# Minibinder design review: a Lachnospiraceae BlaI/MecI/CopY regulator

The target was a BlaI/MecI/CopY family transcriptional regulator from Lachnospiraceae.

Target sequence: MNRKTLSPRQLQVMEILWEAKEGMTASAIVKSSPDLQINTVQASLRSLVAKKYVQVGDIVYSGTVLSRSYIPLVSREEYLEMSCRQLSRLSGPSLVFANFIQAEKNEALLDELEEMIQQRKKELKEGE

Starting binder sequence: SRNLRLIIKNRFLAGPYTEIVRELKRRGAPEAEIQENTEFAQFHKRQLRKAIRRYEADLAAAQ

Computed backbone of the complex, before any changes:
Amino acid sequence: MNRKTLSPRQLQVMEILWEAKEGMTASAIVKSSPDLQINTVQASLRSLVAKKYVQVGDIVYSGTVLSRSYIPLVSREEYLEMSCRQLSRLSGPSLVFANFIQAEKNEALLDELEEMIQQRKKELKEGE
Amino acid sequence: SRNLRLIIKNRFLAGPYTEIVRELKRRGAPEAEIQENTEFAQFHKRQLRKAIRRYEADLAAAQ
């Protein structure tokens, strides 16, 4: 599936859709954020549908009129995974990740991270 | 955990955009390019804050 890099406005729309429990109309998306205008949201939605990040969902009422609702096809997790894959070819662990480990004070988070690393190492060894 | 994976990914993505913004400012790059990359960094920082908050809430609920 071919996914293109999103603009900041397109990401803002996706963030709103990802936080919603159900599909949203363009009007509802505009109401969620004071810095968005209806024309910008409609243009972003057209682009997001074309890029297959969003699909048209059910027809619903927006006030007194029937409107298209929109739902995300690409989840927050999927978007971040794709973004990380695009970036990860540059290096091994980044300075930012190393600084995260040094600064993290939550031992339970560090323990869970360690478990994830050990599980992945085990998977790689078994795949040999 | 779902929220831990989100923390890791957003840490990984926010750092490079922050570094790109610093370098663009140092070089005197066009303001539109600086602003675009600033917005990407801010997006990942927002996702990071949400993921941390949710991770800590899950941890508290598990006692």
């Amino acid at each position: 599936m071919n996914r293109k890099t999103l603009s900041p406005r397109q990401l803002q729309v996706m963030e709103i859709l990802w936080e919603a429990k159900e599909g949203m109309t363009a009007s509802a998306i505009v109401k969620s954020s004071p810095d968005l205008q209806i024309n910008t949201v409609q243009a972003s939605l057209r682009s997001l549908v074309a890029k297959k990040y969003v699909q048209v969902g059910d027809i619903v009422y927006s006030g007194t009129v029937l409107s298209r609702s929109y739902i995300p096809l690409v989840s927050r997790e999927e978007y971040l995974e794709m973004s990380c894959r695009q970036l990860s070819r540059l290096s091994g662990p980044s300075l930012v990740f190393a600084n995260f480990i040094q600064a993290e004070k939550n031992e339970a988070l560090l323990d869970e991270l360690e478990e994830m690393i050990q599980q992945r190492k085990k998977e790689l060894k078994e795949g040999e | 955990s779902r929220n831990l994976r989100l923390i890791i990914k957003n840490r990984f993505l926010a750092g490079p955009y922050t570094e790109i913004v610093r370098e663009l400012k140092r070089r005197g790059a066009p303001e539109a390019e600086i602003q675009e990359n600033t917005e990407f960094a801010q997006f990942h920082k927002r996702q990071l804050r949400k993921a941390i908050r949710r991770y800590e809430a899950d941890l508290a609920a598990a006692q």

All structures and outcomes here were computed, with each verdict resting on how a predicted interface scored rather than on an experiment.

## The first helix and the acidic patch around target Glu15

The first candidate changed binder leucine 4 to arginine and scored below the starting design, which remained the incumbent. Leu4, on the first helix, had rested against the target's Leu109, Glu112, Leu113 and Met116. With arginine there, the binder could not be placed reliably, so there were no new contacts to interpret. Losing a compact hydrophobic side chain from a mostly nonpolar patch may have been costly in this particular sequence.

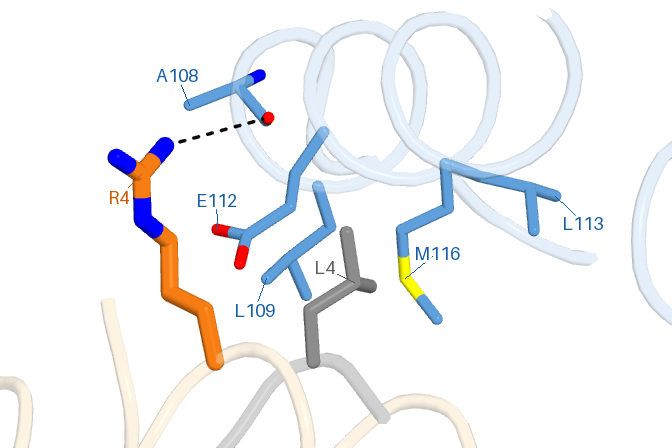
Leucine 4 to arginine near target Leu109, Glu112, Leu113 and Met116, with the old side chain gray, the new one orange and target residues blue. Only one of the repeated predictions is pictured each time, with dashes for its possible hydrogen bonds; the text counts only contacts that most of the models share.

Lysine 9 to valine, paired with glycine 15 to isoleucine, scored level with the incumbent and was not kept. Binder Lys9 had lain against the target's Leu80, Glu81 and Cys84, forming a salt bridge with the glutamate. Valine retained only Leu80 and Cys84, while binder position 15 made no consistent contact as either residue. The salt bridge appeared dispensable, although opposing effects of the two mutations could have cancelled.

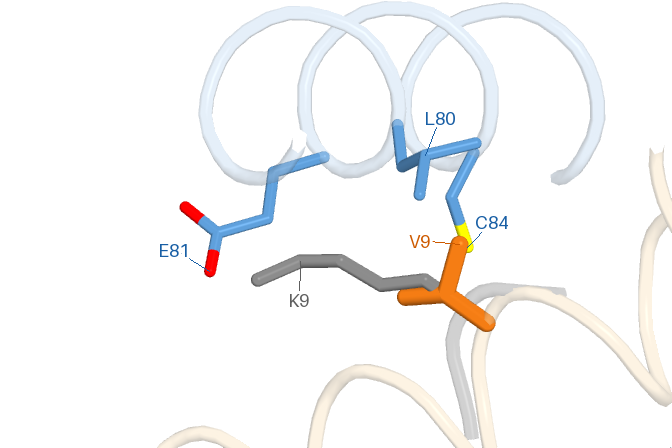
Lysine 9 to valine, with target Leu80, Glu81 and Cys84.

On the second helix, arginine 46 to valine made no real difference to the score, and the incumbent stayed. The arginine's salt bridge to target Glu15 disappeared, and valine found no replacement partner. That bridge may have been redundant, since the binder's Gln47 and Lys50 also engaged the same glutamate.

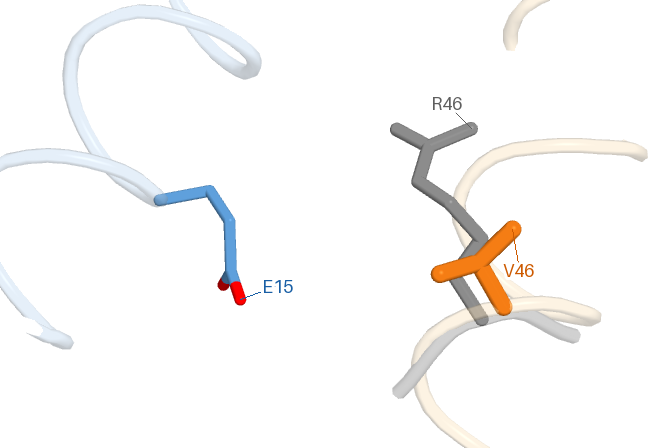
Arginine 46 to valine, with target Glu15.

The candidate carrying lysine 9 to leucine scored far above the incumbent and replaced it. Leucine gave up the salt bridge but still touched the target's Leu80, Glu81 and Cys84. Elsewhere, binder Arg2 settled against target Glu77, and binder Arg46 lost its bridge to target Glu15. The site probably suited lysine's hydrocarbon stem more than its charge. Leucine could cover that surface without the cost of partly burying an amine, and it reached farther than valine had.

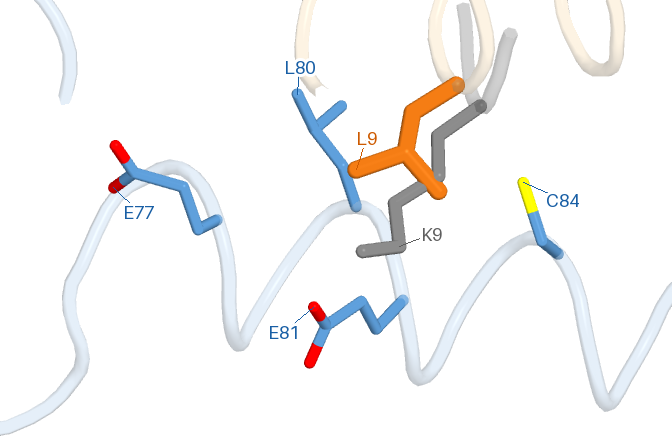
Lysine 9 to leucine among target Glu77, Leu80, Glu81 and Cys84.

Changing glutamine 47 to phenylalanine put the score far below that of the new incumbent. Binder Gln47 had hydrogen-bonded to both Glu15 and Arg76 of the target, a role suited to an amide that can donate and accept at once. Phenylalanine can do neither and needs more room. Either could have mattered, but the prediction gave no dependable arrangement of the complex to inspect.

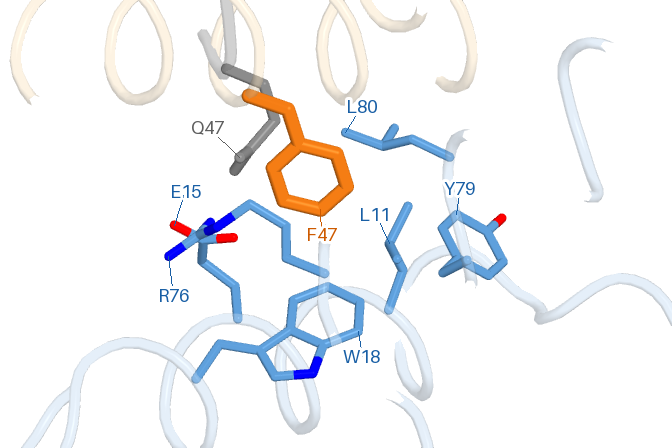
Glutamine 47 to phenylalanine, with target Leu11, Glu15, Trp18 and Arg76.

## The binder's ends and the surface around target Pro8

Leucine 6 to isoleucine and tyrosine 55 to tryptophan together scored far below the incumbent. Binder Leu6 had touched the target's Arg76 and Glu77, whereas isoleucine reached only Glu77. Tryptophan preserved the tyrosine's contact with target Leu109 and its hydrogen bond to Glu112, and added packing against Ala108 and Glu112. Binder Ser1, however, lost its backbone hydrogen bond to that glutamate. Isoleucine's branching near the backbone or tryptophan's bulk could have been responsible, and the pairing left this unresolved.

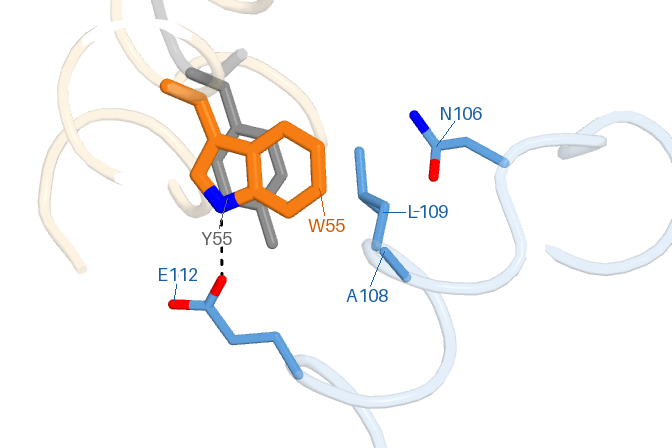
Tyrosine 55 to tryptophan beside target Asn106, Ala108, Leu109 and Glu112.

With glutamate 36 to tyrosine, the score fell below the incumbent's. Both side chains leaned on target Pro8, and the neighboring binder residue Phe40 gained a contact with target Ser7. Aromatic rings often sit well against proline, so the contacts did not explain the decline.

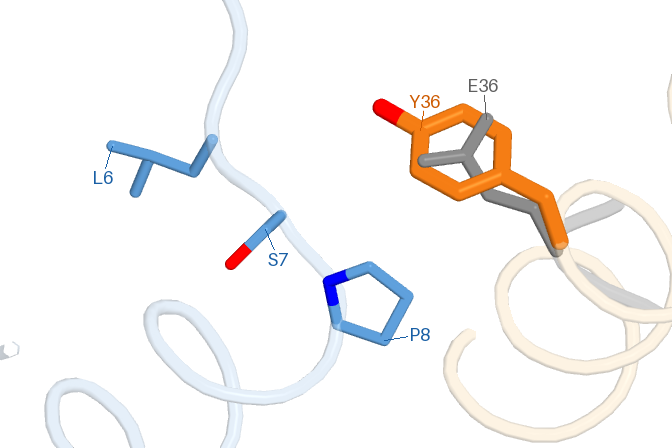
Glutamate 36 to tyrosine near target Leu6, Ser7 and Pro8.

Phenylalanine 40 to leucine scored above the incumbent and was carried forward alongside Leu9. The phenylalanine had spanned the target's Pro8 and Leu11, while leucine touched only Pro8. A smaller side chain with a strong preference for helices may have let the second helix sit more comfortably, though no added contact accounted for the gain.

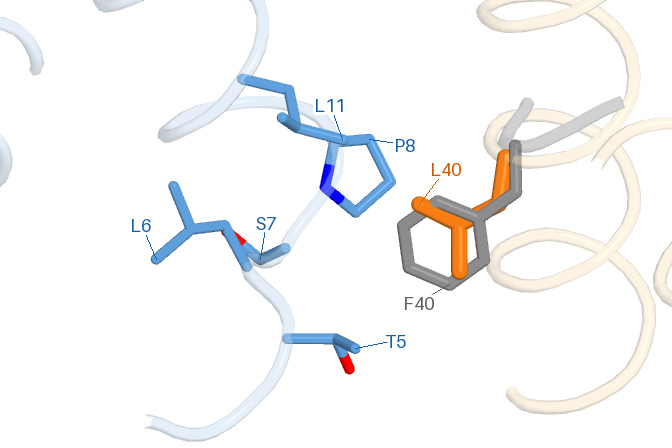
Phenylalanine 40 to leucine, with target Ser7, Pro8 and Leu11.

A candidate combining arginine 2 to tyrosine with tyrosine 55 to glutamate scored about even with the incumbent and was set aside. Binder Arg2 had formed a salt bridge with target Glu77 while lying close to the positive Arg76; tyrosine only grazed those two. At binder position 55, glutamate lost the tyrosine's hold on the target's Ala108, Leu109 and Glu112. Relief of charge repulsion, together with a new bridge from binder Arg5 to target Glu77, may have offset these losses.

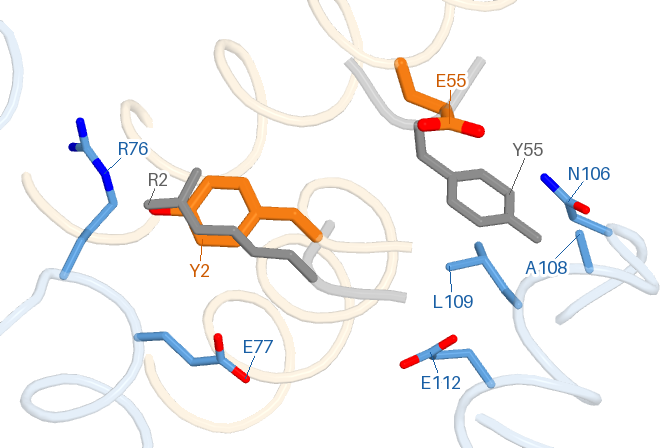
Arginine 2 to tyrosine and tyrosine 55 to glutamate, with target Arg76, Glu77, Ala108, Leu109 and Glu112.

Glutamate 36 to tyrosine came up again, now in the binder containing Leu40, and scored on a par with the incumbent. Tyrosine contacted target Ser7 as well as Pro8, where glutamate had met only the proline. It was not adopted, but its earlier penalty had gone. Since the two backgrounds differed only at position 40, one helical turn away, leucine plausibly accommodated a neighboring ring more easily than phenylalanine had.

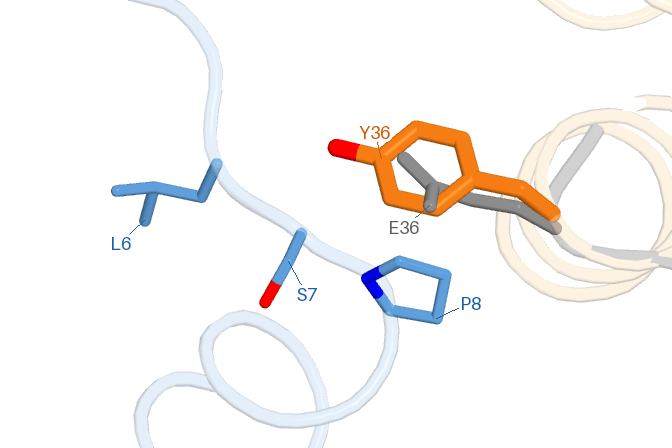
Glutamate 36 to tyrosine alongside target Leu6, Ser7 and Pro8.

## The packing face of the first helix

Leucine 9 to methionine left the score essentially unchanged, so leucine stayed. Methionine met the same target residues, Leu80, Glu81 and Cys84. Taken with the lysine and valine results, this suggested that the site favored an uncharged side chain with enough reach and was tolerant about its exact shape.

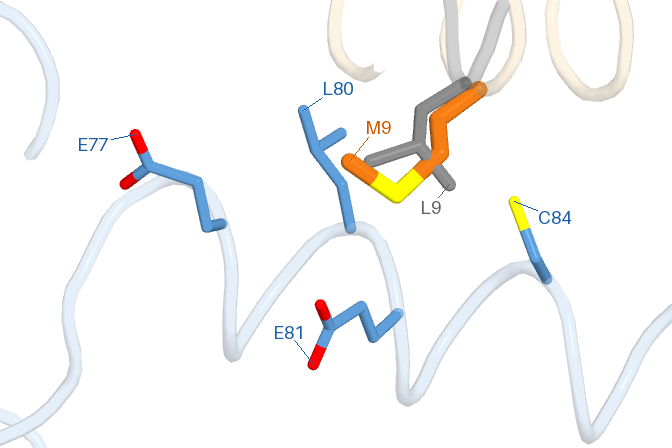
Leucine 9 to methionine among target Glu77, Leu80, Glu81 and Cys84.

Leucine 4 to arginine, this time with proline 16 to alanine, scored above the incumbent, and both mutations were kept. Arginine lay against the target's Ala108 and Leu109, giving up leucine's contacts with Glu112, Leu113 and Met116. Binder Arg5 gained a salt bridge to target Glu81 and a contact with Met116, while binder Ser1 lost its hydrogen bonds to target Glu112. Position 16 only brushed the target, at Leu87 and Ser91 as proline and at Leu87 and Val96 as alanine.

Replacing a proline within a helix restores a backbone hydrogen bond donor, which might have steadied the first helix enough to accommodate arginine. Alanine was never tried alone, however, and the binder had also acquired Leu9 and Leu40 since the first candidate. Neither mutation could be credited separately.

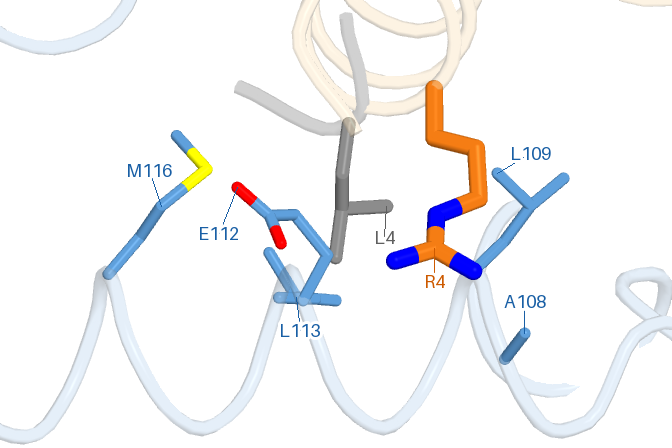
Leucine 4 to arginine, with target Ala108, Leu109, Glu112, Leu113 and Met116.

## The surroundings of target Arg76 and the binder's periphery

The mutation of glutamine 47 to leucine scored below the incumbent. Leucine rested against target Glu15 but could not reproduce glutamine's hydrogen bonds to Glu15 and Arg76. Both nonpolar replacements at this binder position had now lost ground, leucine less severely than phenylalanine, though in different backgrounds. The likely lesson was that these two charged target residues needed a polar partner.

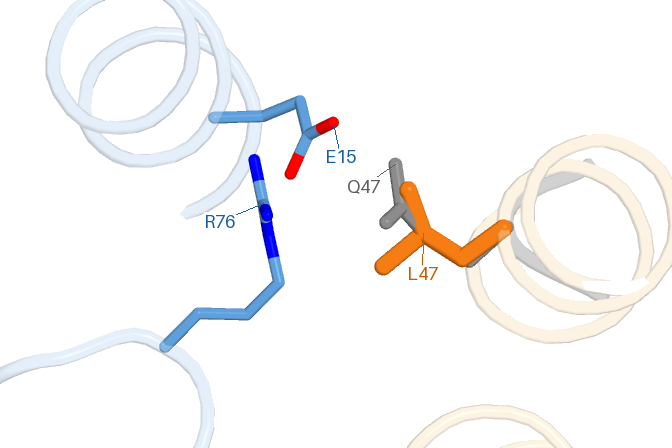
Glutamine 47 to leucine, with target Glu15 and Arg76.

Glutamate 31 to aspartate scored much the same as the incumbent and was not retained. Neither residue made a lasting contact with the target from this spot on the second helix. The mutation preserved the charge and shortened the side chain by one carbon, which presumably gave the interface little to respond to.

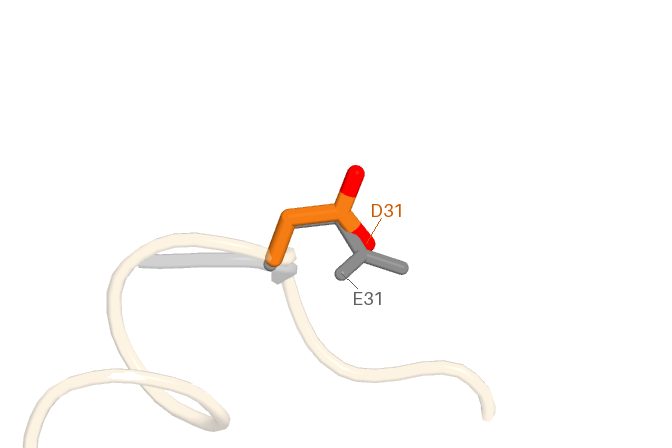
Glutamate 31 to aspartate, with no target residue near enough to be drawn.

Mutating leucine 6 to aspartate sent the score far below the incumbent's. Binder Leu6 had packed against the target's Arg76 and Glu77. Aspartate touched Glu77 and Leu80 instead, bringing its negative charge close to the glutamate's, and binder Arg54 lost its salt bridge to target Glu19. Repulsion may have contributed, as may the loss of leucine's nonpolar cover over the stems of the charged target residues.

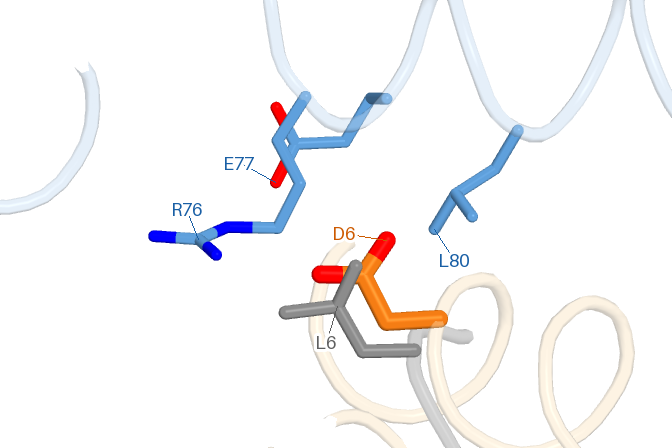
Leucine 6 to aspartate beside target Arg76, Glu77 and Leu80.

Leucine 6 to alanine, combined with arginine 11 to lysine, scored far below the incumbent as well. Alanine lost the target's Arg76 and Glu77 and made only glancing contact with Leu80, while binder Leu9 slipped away from target Glu81. Lysine preserved arginine's packing against target Phe100 and its salt bridge to Glu104. The contacts therefore pointed toward lost bulk at position 6, even without a charge clash, although a cost from lysine could not be excluded.

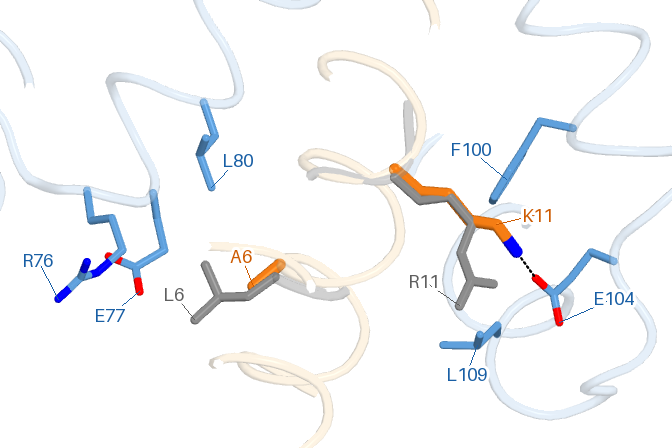
Leucine 6 to alanine and arginine 11 to lysine, with target Arg76, Glu77, Leu80, Phe100 and Glu104.

## The whole interface

The best design carried four mutations: leucine 4 to arginine, lysine 9 to leucine, proline 16 to alanine and phenylalanine 40 to leucine. It scored far above the starting design, and its interface was predicted with confidence.

Final binder sequence: SRNRRLIILNRFLAGAYTEIVRELKRRGAPEAEIQENTELAQFHKRQLRKAIRRYEADLAAAQ

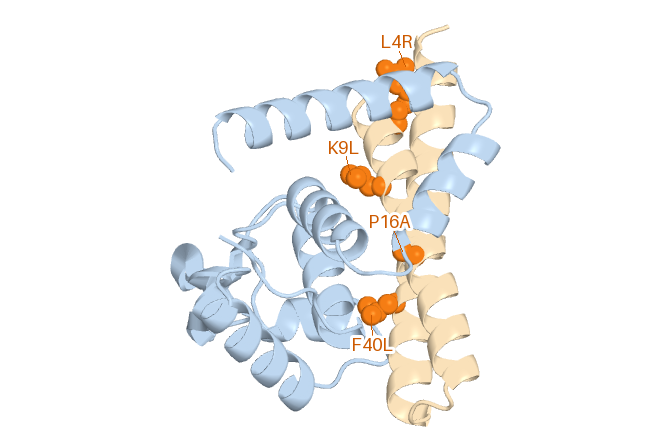
The final complex, with the target pale blue, the binder pale orange and side chains that differ from the start shown as orange spheres.

The predictions favored a first helix that presented medium-sized hydrophobic side chains to the target's stretch from Arg76 to Leu87. Binder position 9 gave the clearest evidence, with leucine far ahead of lysine and methionine matching leucine. Position 6 appeared to need leucine: every candidate that replaced it scored far lower, although only aspartate was tested alone. The binder's Ile8, Phe12 and Leu13 extended this nonpolar face onto the target's Leu87, Phe97, Phe100 and Leu113, but were never varied. Binder Arg4 was supported only in company with Ala16, in a design already carrying Leu9 and Leu40.

On the second helix, the predictions favored glutamine at position 47, hydrogen-bonded to target Glu15 and Arg76, and leucine over phenylalanine at position 40, against target Pro8. Binder Lys50 and Arg54 supplied positive charge to the patch formed by target Glu15 and Glu19, though their importance went untested, and the salt bridges from binder positions 9 and 46 proved expendable. For stronger predicted binding, the choices to avoid were lysine at position 9, a nonpolar residue at 47, an acidic or probably a very small residue at 6, and aromatic rings at both 36 and 40.